Interviewer: What is the target?

Designer: The energy transducer TonB from Prevotella. The sequence may cover just one domain.

Interviewer: The target sequence is MEEKASFPGGSDACLKYIADNLRYPDNCINGVLTGLVIVSFTVNEDGNLSDIKVERTLDHMLDEEVIRVVKSMPKWKPAKLNGKAVKSKYTIPVNFRVSELDK

The starting binder, a nanobody, is QVQLVESGGGLVQAGGSLRLSCAASGRTLGIIAAGWFRQAPGKEREFVAVVRWSDGSTDYAHSVKGRFTISRDNAKNTVYLQMNSLKPEDTAVYYCAVLNIDRDFNITLYWGQGTQVTVSS

Here is the predicted structure of the unmutated complex.
Amino acid sequence: MEEKASFPGGSDACLKYIADNLRYPDNCINGVLTGLVIVSFTVNEDGNLSDIKVERTLDHMLDEEVIRVVKSMPKWKPAKLNGKAVKSKYTIPVNFRVSELDK
Amino acid sequence: QVQLVESGGGLVQAGGSLRLSCAASGRTLGIIAAGWFRQAPGKEREFVAVVRWSDGSTDYAHSVKGRFTISRDNAKNTVYLQMNSLKPEDTAVYYCAVLNIDRDFNITLYWGQGTQVTVSS
């Protein structure tokens, strides 16, 4: 893989897109929701995303929201091998944490 | 990593007002939401207010609705709580909370150290 698939505008643009579009339920700010959601998808040669699925679940409503945000993304820049666009699998491990541990 | 600094607490008479501030610093590109919680002596920490960072939409605990206003300033990475018509039962330590996503896709709920608000009758 000479070039990995990427969100248009790079990793900071991806971060901001997720931050702006994730409707993390506000009631989860009360609860300490911690753990790992792993979502995967295929970045096709044309940049469209397919096979979007949760590989590791945390919470049903949160899992659905993560999938919704991925589905809403613009076309990605596809991976390249020998100068040609190729399909690739992209995996995002989303880890929910609480920074203050001594309460 | 995100650091939160609260300010604006103090002693005020019932019916008075205070404005709390919470400045976020560090890796703050991915702020999703910010809010305020409070904890009175002998009680559990309770939700007060939250603002969604991208569009400014808000939600409030029933006990403070109409009296408190949360807002944010994206340029300063700061969230505010305007507290009007204060009552003795609003006495508590007020904690800022910020929900942030980083470049490794860690979504972390950060807490401040708290600022004391005391409302005297």

Where does it sit?

Designer: Across a helical stretch of the target around Leu15 and Ala19, the loop after it, and a strand from Ile92 to Val98. Numbering is sequential along each chain, not by an antibody scheme. Every structure and binding outcome here is computed, not measured.

Interviewer: The first mutant combines Leu29 to Trp in CDR1 with Ile101 to Val and Tyr110 to Ala in CDR3. What happens?

Designer: Predicted affinity is far lower, with no reliable pose. Leu29 and Ile101 originally lie against the target's helix, and Tyr110 against its Ser99. Added bulk or lost packing could be responsible.

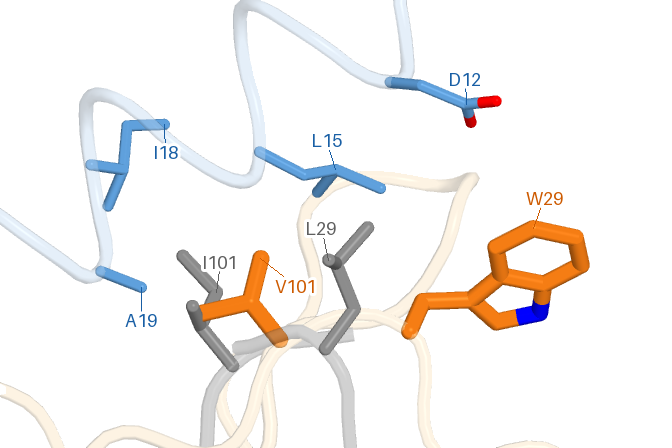
Ile101 to Val and Leu29 to Trp near target Asp12, Leu15, Ile18 and Ala19, with old side chains gray, new ones orange and target residues blue. Only one of the repeated predictions is pictured each time, with dashes for its possible hydrogen bonds; some don't hold up in repeat predictions, and the text doesn't count them.

Interviewer: What about Ile32 to Leu in CDR1 and Arg52 to Phe in CDR2?

Designer: Computed binding drops sharply, and the placement becomes uncertain. Ile32 normally touches target Ala19, while Arg52 hydrogen-bonds to the backbone of target Asp20 and Leu22, which a phenyl ring cannot do.

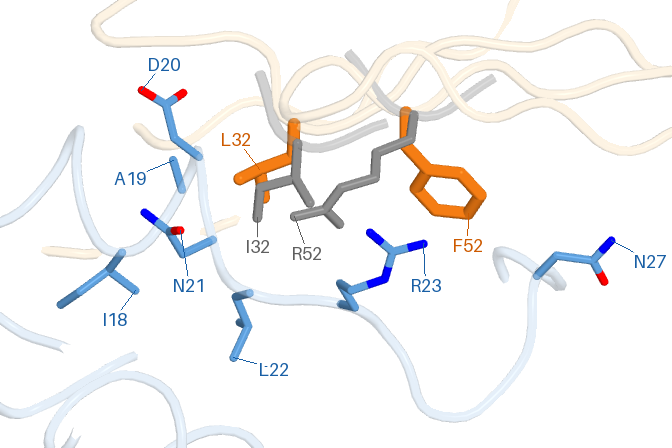
Arg52 to Phe and Ile32 to Leu near target Ala19, Asp20 and Leu22.

Interviewer: And Ile31 to Leu in CDR1, with Ile101 to Leu and Tyr110 to Val?

Designer: Predicted binding is about unchanged. Leu31 still only grazes target Ala19, and Leu101 keeps isoleucine's contacts with target Leu15, Ile18 and Ala19, suggesting similar size suffices. Val110 loses touch with target Ser99. The start remains the parent sequence.

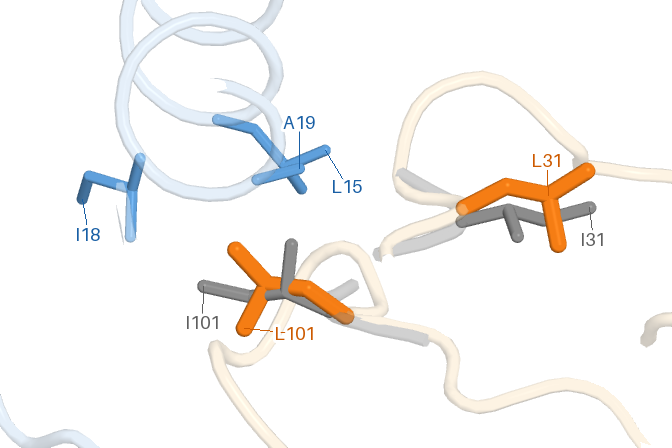
Ile101 to Leu and Ile31 to Leu beside target Leu15, Ile18 and Ala19.

Interviewer: Gly30 to Tyr, Ser54 to Tyr and Asn106 to Gln, one in each CDR?

Designer: Together they are predicted to strengthen binding, making this the parent sequence. The pose shifts. Tyr30 covers target Leu15 and Lys16, where glycine offered little. Tyr54 trades serine's hydrogen bond to target Asp20 for packing against Asn21 and Arg23, and Gln106 keeps the bond to target Asn95. The binder's Arg52 now bonds to target Tyr24's backbone and forms a salt bridge with Asp26.

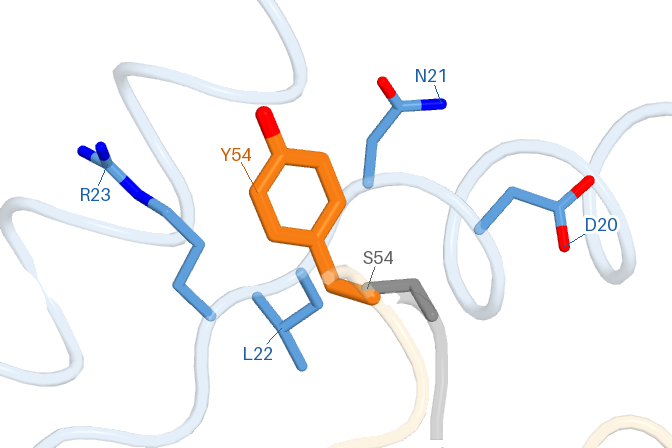
Ser54 to Tyr near target Asp20, Asn21 and Arg23, with the old binder laid onto the new pose.

Interviewer: What does reverting Tyr30 to Gly do?

Designer: Computed binding goes down. Glycine gives up target Leu15 and Lys16 and merely brushes Ala19. This isolates a contribution from tyrosine, probably through its ring covering the helix.

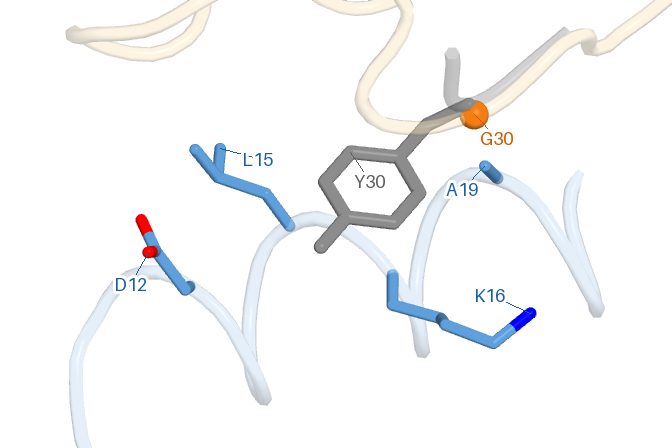
Tyr30 to Gly beside target Leu15, Lys16 and Ala19.

Interviewer: Ile32 to Leu, with Asp102 to Gly and Leu109 to Ile in CDR3?

Designer: These are predicted to weaken binding greatly. Ile109 keeps the backbone bonds to the target's strand but loses leucine's contact with target Val32. Binder positions 32 and 102 keep their contacts, so the size of the drop is largely unexplained.

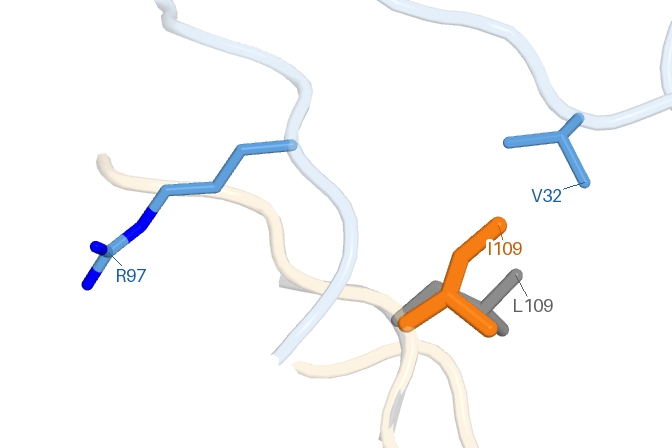
Leu109 to Ile near target Val32 and Arg97.

Interviewer: How about Leu109 to Gln and Tyr110 to Gln?

Designer: Predicted affinity is lower. Gln109 meets target Val98 but loses Val32 and the backbone bond to Ser99, while Gln110 finds no lasting partner. A polar amide may suit that greasy spot less well than leucine.

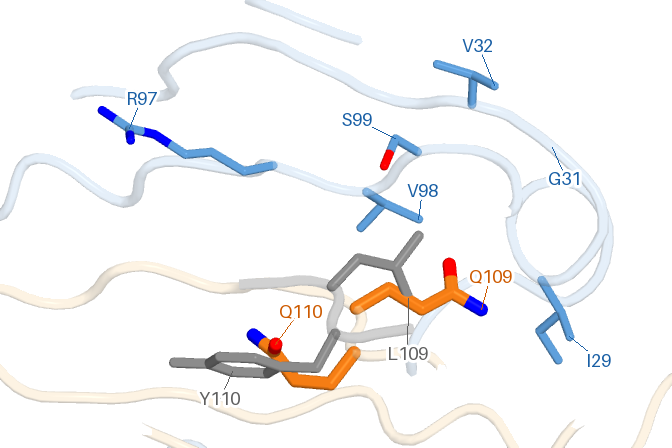
Leu109 to Gln and Tyr110 to Gln near target Val32, Val98 and Ser99.

Interviewer: Tyr54 to Ile, by itself?

Designer: Computed binding goes up, and this mutant becomes the parent sequence. Tyrosine lay against target Asn21 and Arg23; isoleucine rests against Asp20 and Asn21, and the binder's Tyr30 gains target Ala19. The compact branched side chain may let the nanobody sit more snugly.

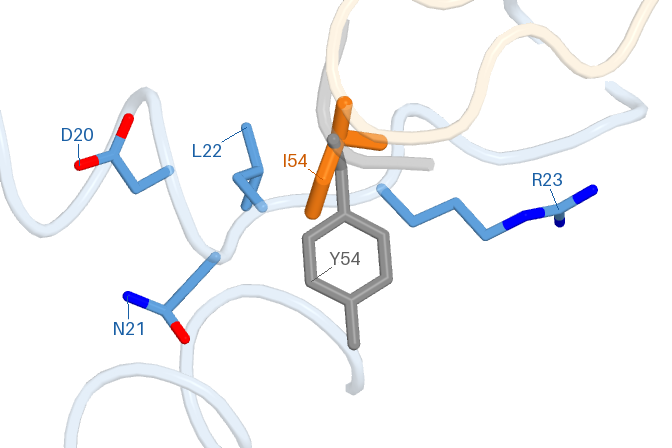
Tyr54 to Ile beside target Asp20, Asn21 and Arg23.

Interviewer: Ile107 to Thr, in CDR3?

Designer: That substitution is predicted to weaken binding severely, leaving no dependable pose. Ile107 contacts target Val94 and Phe96 while its backbone pairs with Asn95 and Arg97. Burying a hydroxyl among those hydrophobic side chains is probably costly.

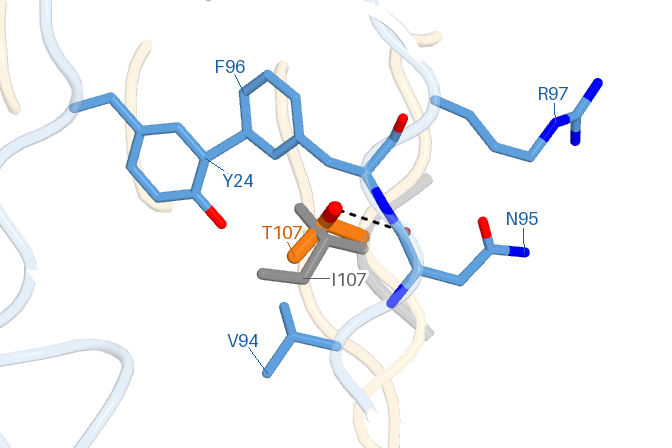
Ile107 to Thr near target Val94, Asn95, Phe96 and Arg97.

Interviewer: Tyr30 to Glu, Arg52 to Tyr and Ile54 to Leu?

Designer: Predicted affinity falls steeply. Glu30 gains a salt bridge with target Lys16 but abandons Leu15 and Ala19. Tyr52 keeps the bond to target Tyr24's backbone but loses the Asp26 salt bridge, and Leu54 lets go of target Asn21. The new charge pair apparently cannot offset these losses.

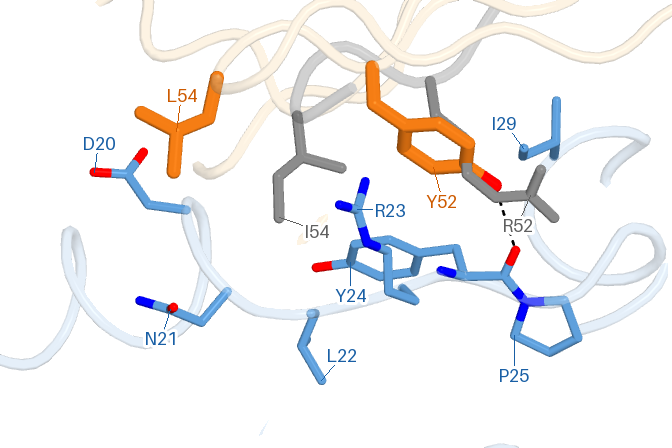
Arg52 to Tyr and Ile54 to Leu near target Asp20, Asn21 and Tyr24.

Interviewer: Leu99 to Thr and Ile107 to Val, both in CDR3?

Designer: Predicted affinity is higher, so both pass into the parent sequence. Thr99 largely withdraws from target Tyr24. Val107 loses target Val94 but keeps Phe96 and the strand pairing. Valine has threonine's shape without the hydroxyl, supporting a need for nonpolar character at 107. The contacts don't explain the gain itself.

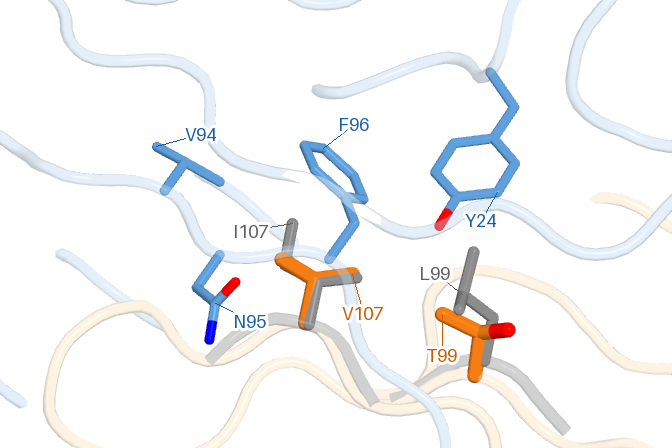
Ile107 to Val and Leu99 to Thr near target Tyr24, Val94 and Phe96.

Interviewer: Gln106 to Asn and Thr108 to Glu, along the same loop?

Designer: Computed binding goes far down, and no trustworthy pose emerges. In the parent sequence, Gln106 hydrogen-bonds to target Asn95 and Thr108 to target Arg97. The starting design accommodates Asn106, which casts suspicion on glutamate despite the nearby arginine, but neither substitution is isolated.

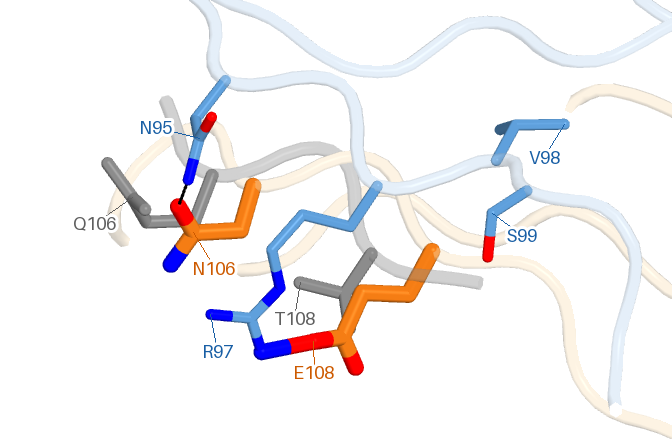
Thr108 to Glu and Gln106 to Asn beside target Asn95, Arg97 and Ser99.

Interviewer: Ile101 to Phe?

Designer: Predicted affinity is much lower. The ring meets the same target residues, Leu15, Ile18 and Ala19, but the binder's Ile32 loses Ala19. Phenylalanine may be too bulky for a space that accepts isoleucine or leucine.

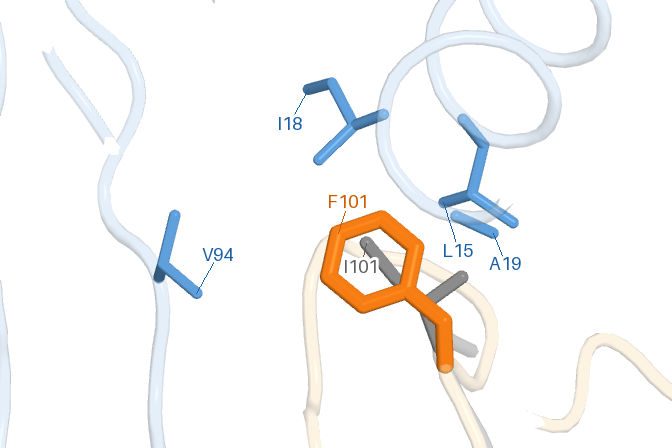
Ile101 to Phe against target Leu15, Ile18 and Ala19.

Interviewer: Arg52 to Gly and Asp55 to Asn in CDR2, plus Tyr110 to Gln?

Designer: The combination is predicted to weaken binding drastically, with no settled pose. It removes the charges that pair Arg52 with target Asp26 and Asp55 with target Arg23, along with the ring beside target Ser99. Those salt bridges plausibly help anchor CDR2.

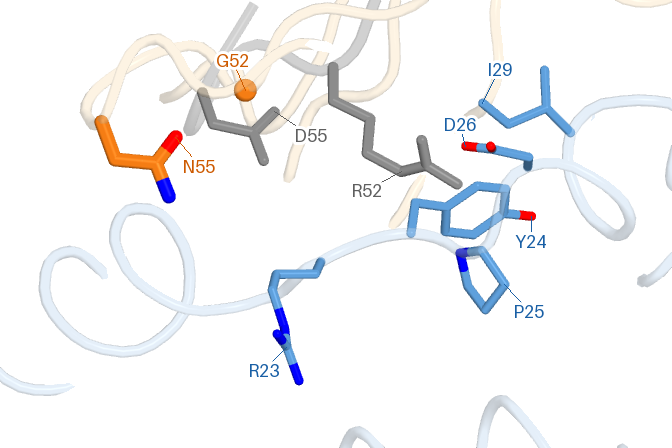
Arg52 to Gly and Asp55 to Asn near target Arg23, Tyr24 and Asp26.

Interviewer: Ile32 to Val, with Val50 to Leu in CDR2?

Designer: Computed binding declines. The binder's shorter Val32 keeps target Ala19 but loses Tyr24. Leu50 meets that tyrosine instead, giving up valine's contact with target Ile29, which the binder's Arg52 also loses. The rearranged packing seems a poorer fit.

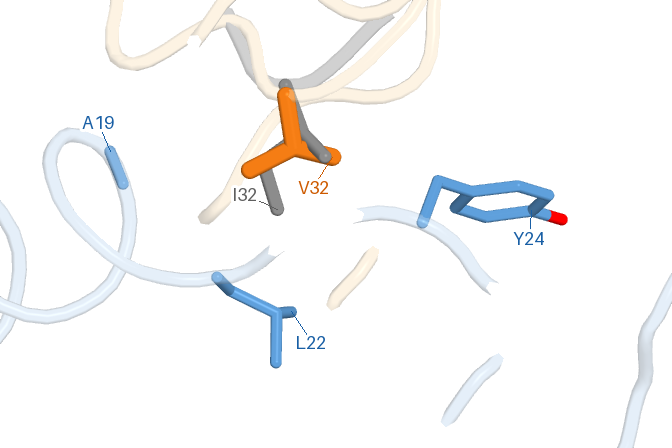
Ile32 to Val near target Ala19, Leu22 and Tyr24.

Interviewer: Phe105 to Tyr, in CDR3?

Designer: Predicted affinity holds about level, and the parent sequence keeps phenylalanine. Either ring nestles among target Cys14, Leu15, Ile18, Ile92 and Val94, with a backbone bond to Asn95. Tyrosine also reaches target Pro93, but its hydroxyl appears to add little.

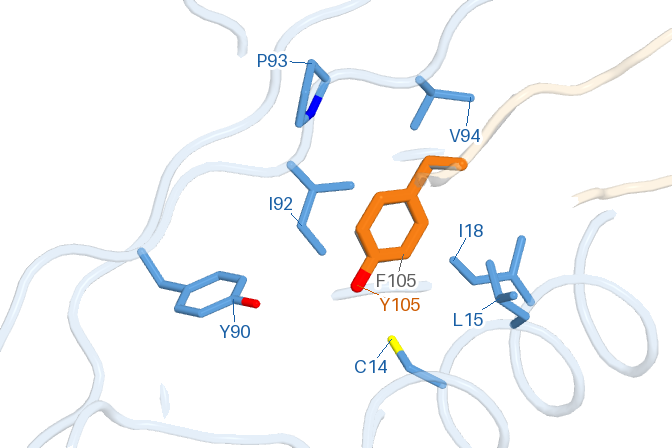
Phe105 to Tyr among target Cys14, Leu15, Ile18, Ile92, Pro93 and Val94.

Interviewer: Tyr30 to Met and Ile54 to Gln?

Designer: This pair is predicted to weaken binding. Met30 still covers target Leu15, Lys16 and Ala19, but lacks the hydrogen bond tyrosine now makes to Asp12. Gln54 only skims target Asp20, Asn21 and Arg23, where isoleucine sat closely. Either loss could matter.

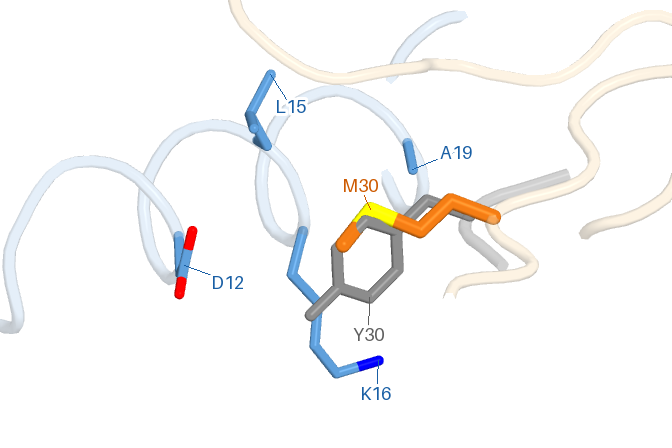
Tyr30 to Met beside target Asp12, Leu15, Lys16 and Ala19.

Interviewer: Arg52 to Tyr and Val107 to Tyr?

Designer: Computed binding plunges, and the pose is unresolved. Tyr52 cannot replace the salt bridge to target Asp26, and a large ring at 107 may crowd target Phe96, disturbing the strand pairing.

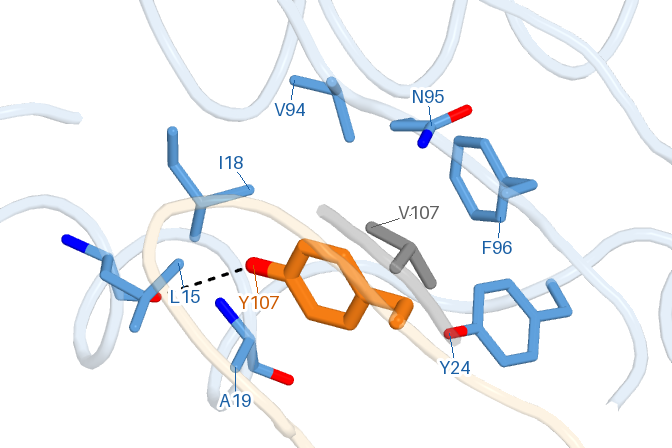
Val107 to Tyr near target Tyr24, Val94, Asn95 and Phe96.

Interviewer: Which design comes out best overall?

Designer: The one carrying Gly30 to Tyr, Ser54 to Ile, Leu99 to Thr, Asn106 to Gln and Ile107 to Val. Its predicted affinity is far higher than the start's, and its interface is modelled with confidence.

Its sequence is QVQLVESGGGLVQAGGSLRLSCAASGRTLYIIAAGWFRQAPGKEREFVAVVRWIDGSTDYAHSVKGRFTISRDNAKNTVYLQMNSLKPEDTAVYYCAVTNIDRDFQVTLYWGQGTQVTVSS

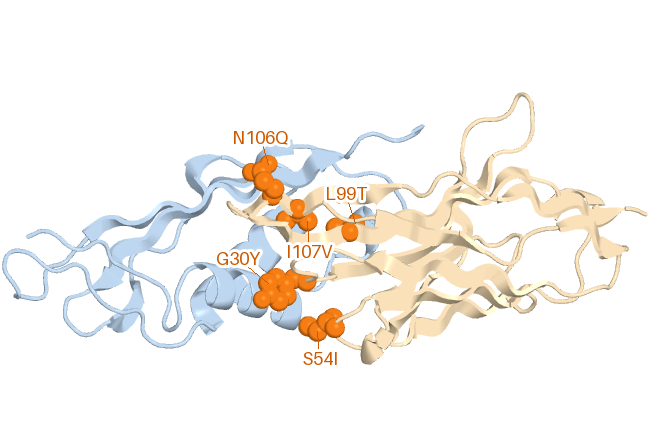
The final complex, with the target pale blue, the binder pale orange and side chains differing from the start as orange spheres.

Interviewer: So what does this target want from a binder?

Designer: The predictions favor a CDR3 whose backbone, at 105, 107 and 109, pairs with the target's strand. They favor an aromatic ring at binder position 105, a small branched nonpolar side chain at 107, and isoleucine or leucine at 101. Tyr30 suits the target's helix, and Ile54 suits the surface around its Asp20 and Asn21.

With less certainty, since their replacements come in combinations, they favor keeping the binder's Arg52 and Asp55 opposite target Asp26 and Arg23, along with its Ile32, Thr108 and Leu109. They argue against glycine at 30, phenylalanine at 101, threonine at 107, and probably any loss of the positive charge at 52.